Nanobody designs against the bleomycin resistance protein from Sulfitobacter

Target sequence: MTANLPSRDFQRTCDFYALLGFNVIYRDTSWLILARGTLELEFFHHPDLKPEDSWFSACIRVDDLDGLRAKWAALNLPDDPMGRPRSLTMIDDGGPIRFFALIDRDGSLLRCMGNEGT

Starting nanobody, numbered sequentially along the chain: QVQLQESGGGLVQAGGSLRLSCAASGRTYSLDTIGWFRQAPGKEREFVAAIGMLRDITKYVDSVKGRFTISRDNSKNTVYLEMNSLKPEDTAVYYCGAAEEIPDDPTEARMYDYWGQGTQVTVSS

Co-folded model of the target and the binder:
């Protein structure tokens, strides 16, 4: 299942997610699809979005959660109060669920989790 | 899983104030949103306020804007609802709900995965 997230400016979205290893697989004036391996994210055009009021989120499930976190943590992502990516701290309570979170420049939350059994 | 316990309800005169607490326990690290809803007798649960647990975002129903404030203390895994200038129309059982994912709008009760047992708020005229 793919997420449907807002984007104020598709080019800025493409530029940000390219740092994370996503490539454009489809783009028109209303719709944008990015992919990184088996991960796909879909975006719709929302030029009037206020990032500080956005409740949009997606859950991304990966086989190698630690590897993904390590790659993204090494990127020195910019610190921007209005749309800054969140610190990529791994959250682990000792139970079966571990995840980290990232907030994109449009305020959308990506919660990155391991696949079941990992 | 996640367990939620509300507290702080009671009887108060119109114009008074109360602070409700929603204490979360269990696997609280996965929660995206905690919201307050209320239910008067014979009515459906109605949205009051919500707060993001991983983002600094809040939302209020219009009838409580300026009177109610939602906040969180992540070190205690607790969300608060400060209710000021209370009116008889605010009388209800107040429930906190918690969600691991909200698509785009936290006002929908069916999107919340976990619920507390509720705390009664009664505002006398």
């Amino acid at each position: 299942m793919t997420a449907n997230l807002p984007s104020r400016d598709f080019q800025r979205t493409c530029d940000f997610y390219a740092l994370l290893g996503f490539n454009v697989i489809y783009r028109d004036t209303s719709w944008l699809i990015l992919a990184r391996g088996t991960l796909e994210l879909e975006f719709f055009h929302h030029p009037d979005l206020k990032p500080e009021d956005s409740w949009f989120s997606a859950c991304i499930r990966v086989d190698d959660l630690d590897g993904l976190r390590a790659k993204w943590a090494a990127l020195n992502l910019p610190d921007d109060p209005m749309g800054r990516p969140r610190s990529l701290t791994m959250i682990d309570d000792g139970g079966p669920i571990r995840f980290f979170a990232l907030i994109d420049r449009d305020g959308s939350l990506l919660r990155c989790m391991g696949n079941e059994g990992t | 899983q996640v367990q939620l316990q509300e507290s702080g309800g009671g009887l108060v005169q119109a114009g008074g104030s109360l602070r409700l607490s929603c204490a979360a326990s269990g696997r609280t690290y996965s929660l995206d949103t905690i919201g307050w809803f209320r239910q008067a007798p014979g009515k459906e649960r109605e949205f009051v306020a919500a707060i993001g647990m991983l983002r600094d975002i809040t939302k209020y129903v219009d009838s409580v804007k300026g009177r109610f404030t939602i906040s969180r203390d992540n070190s205690k895994n607790t969300v608060y609802l400060e209710m000021n200038s209370l009116k008889p129309e605010d009388t209800a059982v107040y429930y906190c709900g918690a969600a691991e994912e909200i698509p785009d709008d936290p006002t929908e009760a069916r999107m919340y995965d976990y619920w507390g047992q509720g705390t009664q708020v009664t505002v006398s005229s």

All structures and binding effects described here come from computation, and none has been measured.

Round 1. Y29W, in the binder's CDR1, is predicted to leave binding to the target unchanged. Tyr29 lies against the target's Ile91, Asp93 and Ile97, while Trp29 keeps Ile97 and exchanges the others for Phe99. The larger ring seems to trade one part of a mostly hydrophobic surface for another at no profit. The starting design remains the running best.

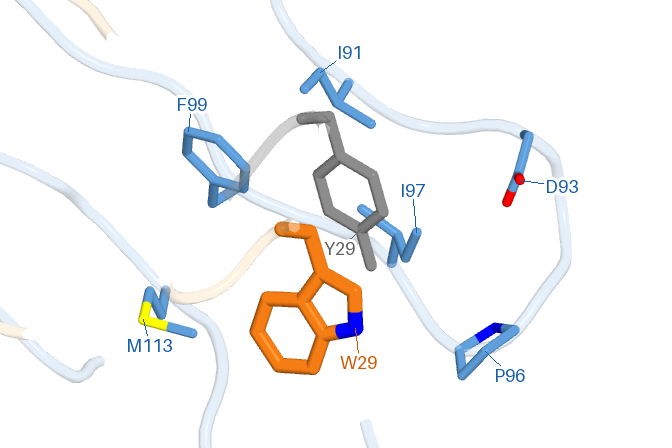
Y29W beside target Ile91, Asp93, Pro96, Ile97, Phe99 and Met113, with the old side chain in gray, the new one in orange and target residues in blue. Each close-up shows one of several predicted models, with close polar atoms joined by dashes; only those that persist from model to model count as bonds in the text.

Round 2. P103G in the binder's CDR3 raises predicted binding over the running best. Pro103 only grazes the target's Trp55, Phe56 and Ser57, whereas Gly103 makes a backbone hydrogen bond to Ser57. Binder Glu101 also gains a salt bridge with target Arg111, and binder Arg72 comes to rest on target Arg84. Proline restricts the backbone and has no amide hydrogen to donate, so removing it may let the loop settle better against the target's strand. P103G is carried forward.

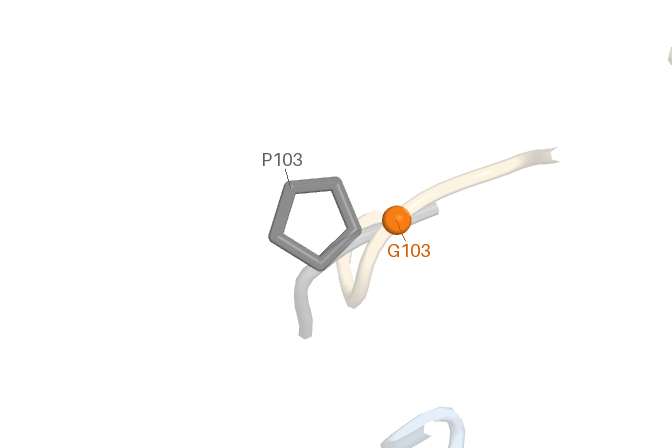
P103G, with no target residue near enough to be drawn.

Round 3. If R55K is engineered into CDR2, the target is expected to find the binder an unchanged partner. Arg55 hydrogen bonds to the backbone of target Ser54, Trp55, Phe56 and Gly107, and leans on Trp55, Ile103 and Leu109. Lys55 bonds to the backbone of Pro51, Ser54 and Gly107, and lies against Met82, Ile103 and Gly107. Both side chains are long and end in a positive group suited to backbone carbonyls, which probably explains the even exchange. Arg55 stays.

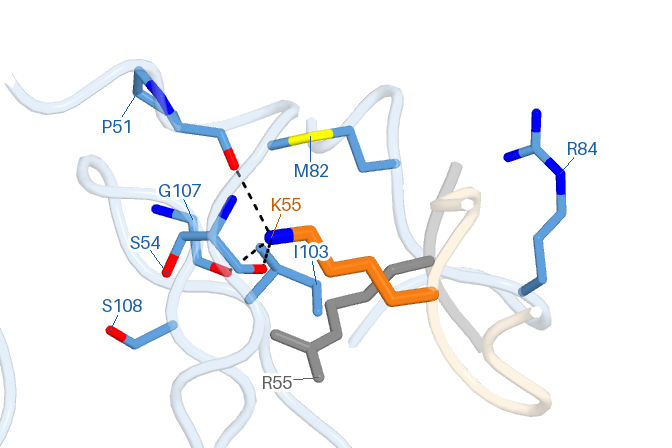
R55K among target Pro51, Ser54, Met82, Arg84, Ile103, Gly107 and Ser108.

Round 4. Set against the running best, the CDR2 variant L54Y is predicted to bind tighter. Leu54 touches the target's Phe99 and Leu109 and shares a backbone hydrogen bond with Arg84. Tyr54 keeps all of this and also reaches Ile91 and Arg111, while binder Tyr29 and Leu31 gain backbone hydrogen bonds to Arg111. The aromatic ring likely fills this hydrophobic site more completely, and may steady the arginine that CDR1 engages. L54Y joins the running best.

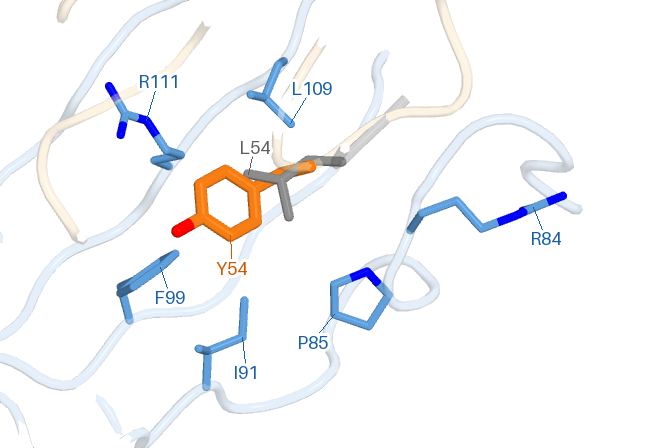
L54Y with target Arg84, Pro85, Ile91, Phe99, Leu109 and Arg111.

Round 5. Y29L in CDR1 and R55S in CDR2 together weaken predicted binding sharply. In the running best, Tyr29 covers target Pro96, Ile97, Phe99 and Met113, and Arg55 bonds to the target backbone around Trp55. The variant cannot be placed on the target with confidence, so its contacts are unknown. Leucine offers less surface and serine far less reach, but the loss cannot be assigned to either substitution alone. Neither is kept.

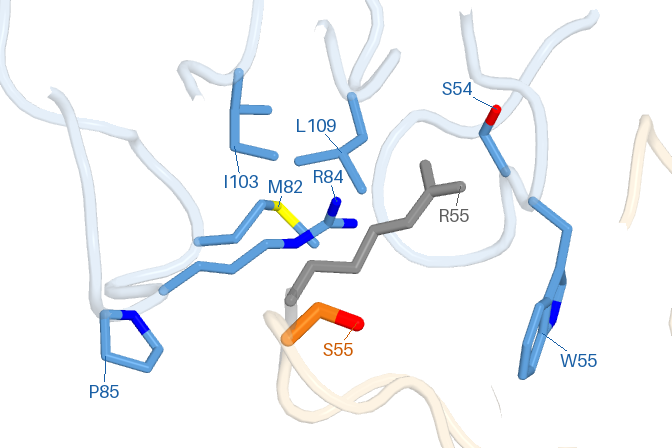
R55S with target Ser54, Trp55, Met82, Arg84, Pro85, Ile103 and Leu109.

Round 6. Y54I in CDR2 brings modelled binding down from the running best. Ile54 still touches target Phe99, Leu109 and Arg111, but loses Ile91 and the backbone bond with Arg84. The backbone bonds from binder Tyr29 and Leu31 to target Arg111 also go, as does the one between binder Asp56 and target Met82. Hydrophobicity alone appears insufficient: a short, branched side chain cannot span the site and may shift the neighboring backbone. Tyr54 stays.

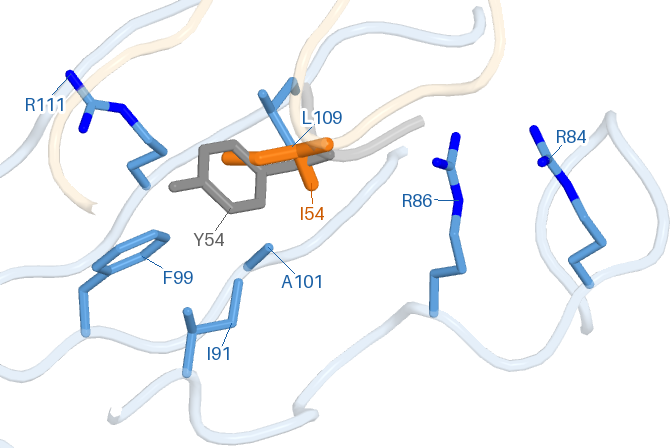
Y54I with target Arg84, Arg86, Ile91, Phe99, Ala101, Leu109 and Arg111.

Round 7. With G103R and P106V built into CDR3, the target is expected to hold the binder about as tightly as before. Gly103 only skims target Trp55 and Phe56 in the current model, and Arg103 only skims Phe56. Val106 rests on Trp55 as Pro106 does. Binder Glu101 and Ile102 gain contacts along the target strand from Ser57 to Cys59, while others lapse, including that of binder Asp104 with target Phe56. These shifts may cancel, and the pair is not adopted.

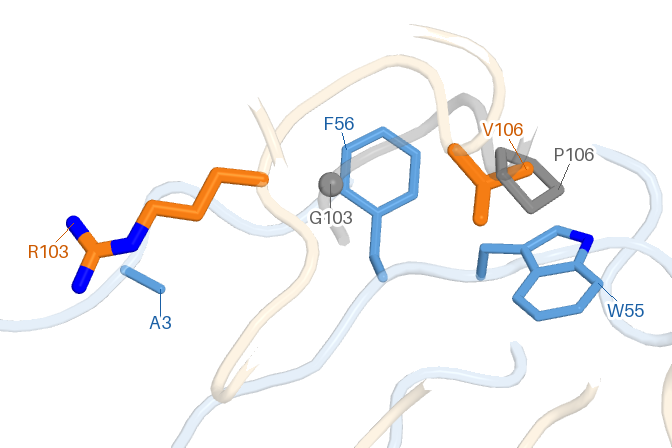
G103R and P106V with target Ala3, Trp55 and Phe56.

Round 8. The G103F variant and the running best are predicted to bind about the same. Despite its size, binder Phe103 makes only glancing contact with target Phe56. The side chain at this CDR3 position seems to matter little, which suggests that the gain in round 2 comes from losing proline more than from anything particular to glycine. Gly103 stays.

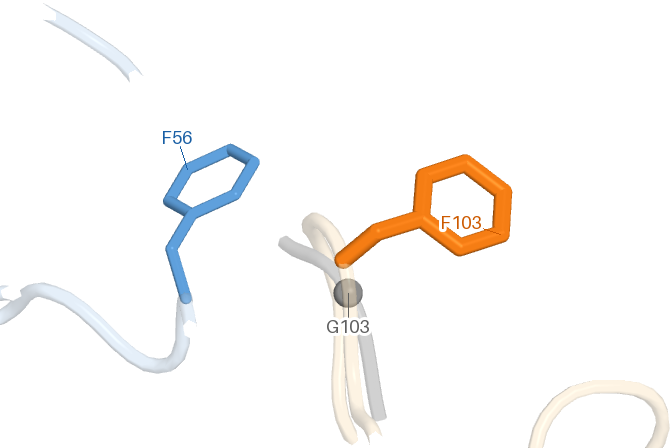
G103F next to target Phe56.

Round 9. Y54Q in CDR2 greatly weakens computed binding. Gln54 retains the backbone bond with target Arg84 and still touches Phe99 and Leu109, but no longer reaches Ile91 or Arg111. Binder Tyr29 and Leu31 again lose their bonds to Arg111. Glutamine fares worse than isoleucine despite preserving the Arg84 bond, so the likely cost is a polar amide in a hydrophobic site, on top of the missing ring. The substitution is dropped.

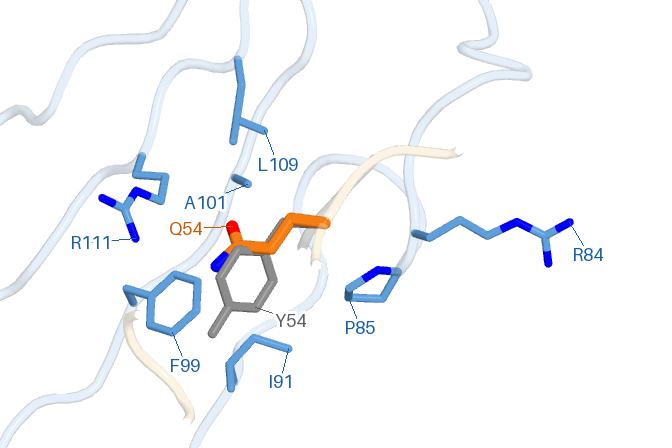
Y54Q with target Arg84, Pro85, Ile91, Phe99, Ala101, Leu109 and Arg111.

Round 10. G52R in CDR2 lowers predicted binding relative to the running best. Gly52 hardly meets target Trp55, whereas Arg52 lies against Trp55 and Leu109 and hydrogen bonds to Ser57 and the Trp55 backbone. However, binder Ala50 and Arg55 both lose their hold on Trp55, with Arg55 turning toward target Pro51, Asp80 and Met82. The added bulk appears to displace its neighbors, and the new contacts do not make up for it. Gly52 stays.

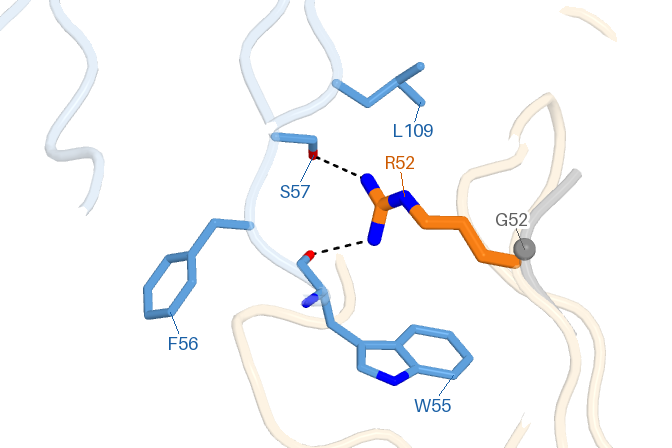
G52R with target Trp55, Phe56, Ser57 and Leu109.

Round 11. If I51F is introduced into CDR2, the target is expected to find the binder a looser partner. Both Ile51 and Phe51 have only marginal contact with target Trp55, so direct contacts do not explain the result. Backbone bonds disappear elsewhere: binder Leu31 to target Arg111, Tyr54 to Arg84, and Asp56 to Met82. The larger ring may disturb the packing that supports CDR2. Ile51 stays.

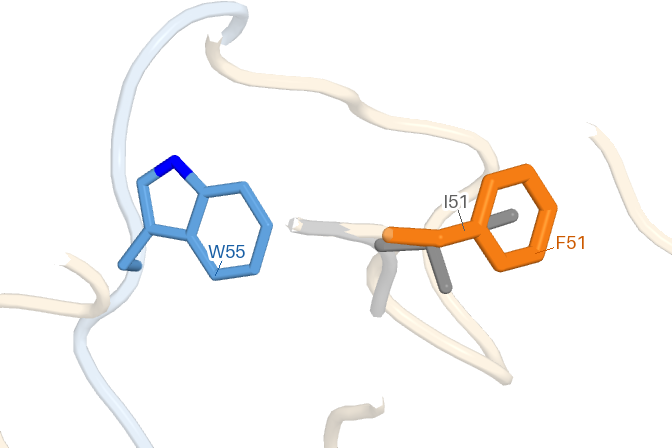
I51F near target Trp55.

Round 12. The variant combining R55K in CDR2 with D104E in CDR3 is predicted to bind tighter than the running best. Lys55 gives up arginine's contacts with target Trp55, Phe56 and Leu109, keeps Ser54, Ile103 and Gly107, and adds Pro51 and Met82. Glu104 sits on target Phe56 as Asp104 does, though with a longer reach. R55K is neutral in round 3, but that design lacks Tyr54 and D104E is not tested alone, so neither substitution can take the credit. Both are carried forward.

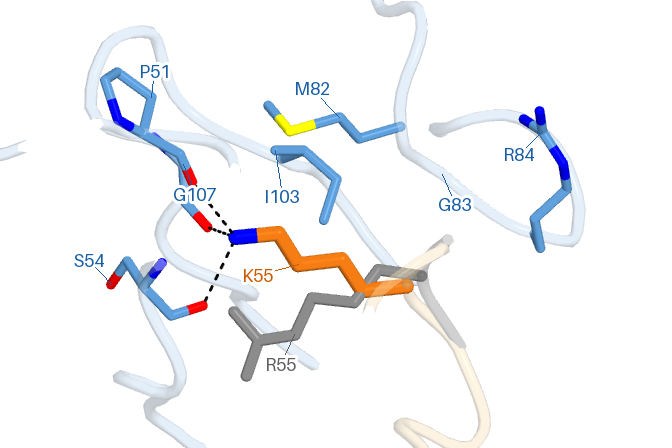
R55K with target Pro51, Ser54, Met82, Gly83, Arg84, Ile103 and Gly107.

Round 13. D32N in CDR1 leaves modelled binding essentially unchanged. Asp32 hydrogen bonds to target Ser57. Asn32 does the same and adds a bond to Arg111, and binder Glu101 gains one to Ser57. The extra bonds bring no net benefit, perhaps because a negative charge near the target's arginine is given up for them. Asp32 stays.

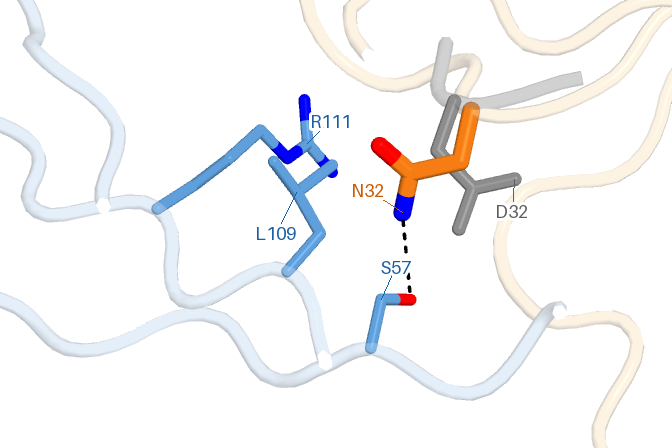
D32N with target Ser57, Leu109 and Arg111.

Round 14. I102M in CDR3 moves predicted binding up from the running best. Ile102 rests on target Trp55, and Met102 keeps that contact while its backbone hydrogen bonds with Ser57. Flexible, unbranched methionine may fit against the tryptophan while letting the main chain approach the strand. Similar bonding appears with isoleucine in round 7 without a gain, so it may be only part of the reason. I102M is carried forward.

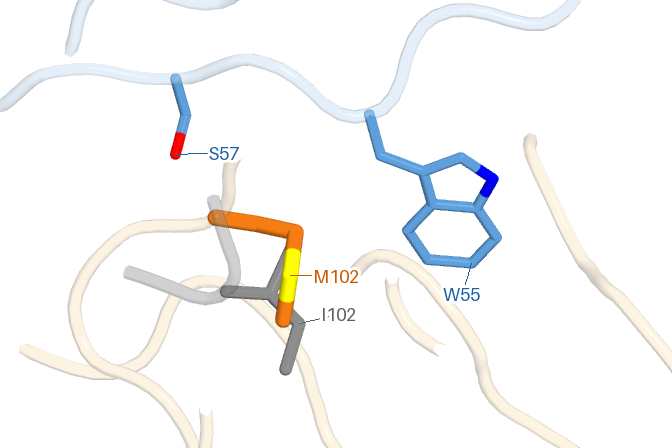
I102M with target Trp55 and Ser57.

Round 15. With K55L in CDR2, the target is expected to find the binder a much looser partner. Leu55 touches target Ile103 and Leu109, but its side chain cannot replace lysine's hydrogen bonds to the backbone of Pro51, Ser54 and Gly107. Binder Tyr54 and Asp56 also lose their backbone bonds with target Arg84 and Met82. The positive tip appears to anchor this stretch of the loop in a way that hydrophobic contact cannot. Lys55 stays.

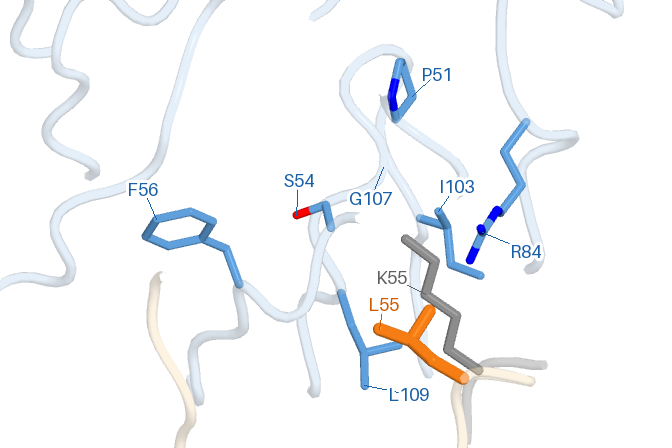
K55L with target Pro51, Ser54, Phe56, Arg84, Ile103, Gly107 and Leu109.

The best design overall comes from round 14 and carries L54Y, R55K, I102M, P103G and D104E. It is predicted to bind far better than the starting nanobody, and its interface is modelled with confidence.

Final sequence: QVQLQESGGGLVQAGGSLRLSCAASGRTYSLDTIGWFRQAPGKEREFVAAIGMYKDITKYVDSVKGRFTISRDNSKNTVYLEMNSLKPEDTAVYYCGAAEEMGEDPTEARMYDYWGQGTQVTVSS

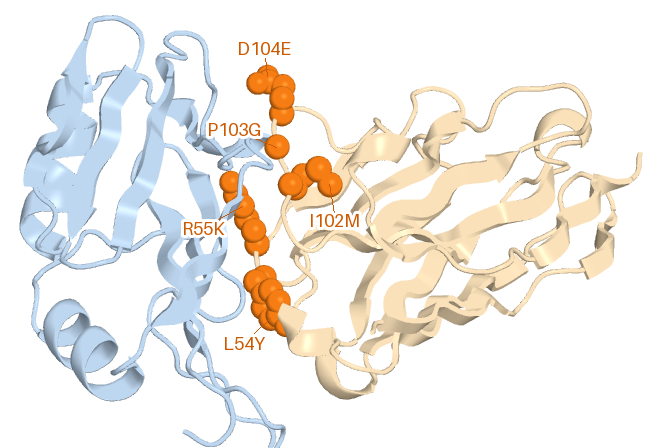
The whole final complex, with the target in pale blue, the binder in pale orange and side chains that differ from the start as orange spheres.

The predictions favor a binder anchored through CDR2. Position 54 does best with an aromatic ring spanning target Ile91, Phe99, Leu109 and Arg111. Position 55 needs a long, positive side chain, lysine or arginine, to bond with the target backbone at Ser54 and Gly107. Beside them, binder Asp56 pairs with the backbone of target Met82 and forms a salt bridge with Arg84. In CDR1, tyrosine at 29 covers the target's patch around Ile97 and Phe99, and tryptophan does about as well in the starting design.

Target Trp55 is the other hub, surrounded by binder Thr33, Ala50, Ile57, Lys59, Met102 and Pro106. The models favor methionine over isoleucine at 102 and a CDR3 that can hydrogen bond along the target strand from Ser57 to Cys59, with varied side chains tolerated at 103. Binder Glu104 touches target Phe56 and bonds to His46, though its separate value is unknown. The predictions argue against proline at 103, smaller aliphatic or polar side chains at 54, losing the charged tip at 55, and added bulk at 51 or 52.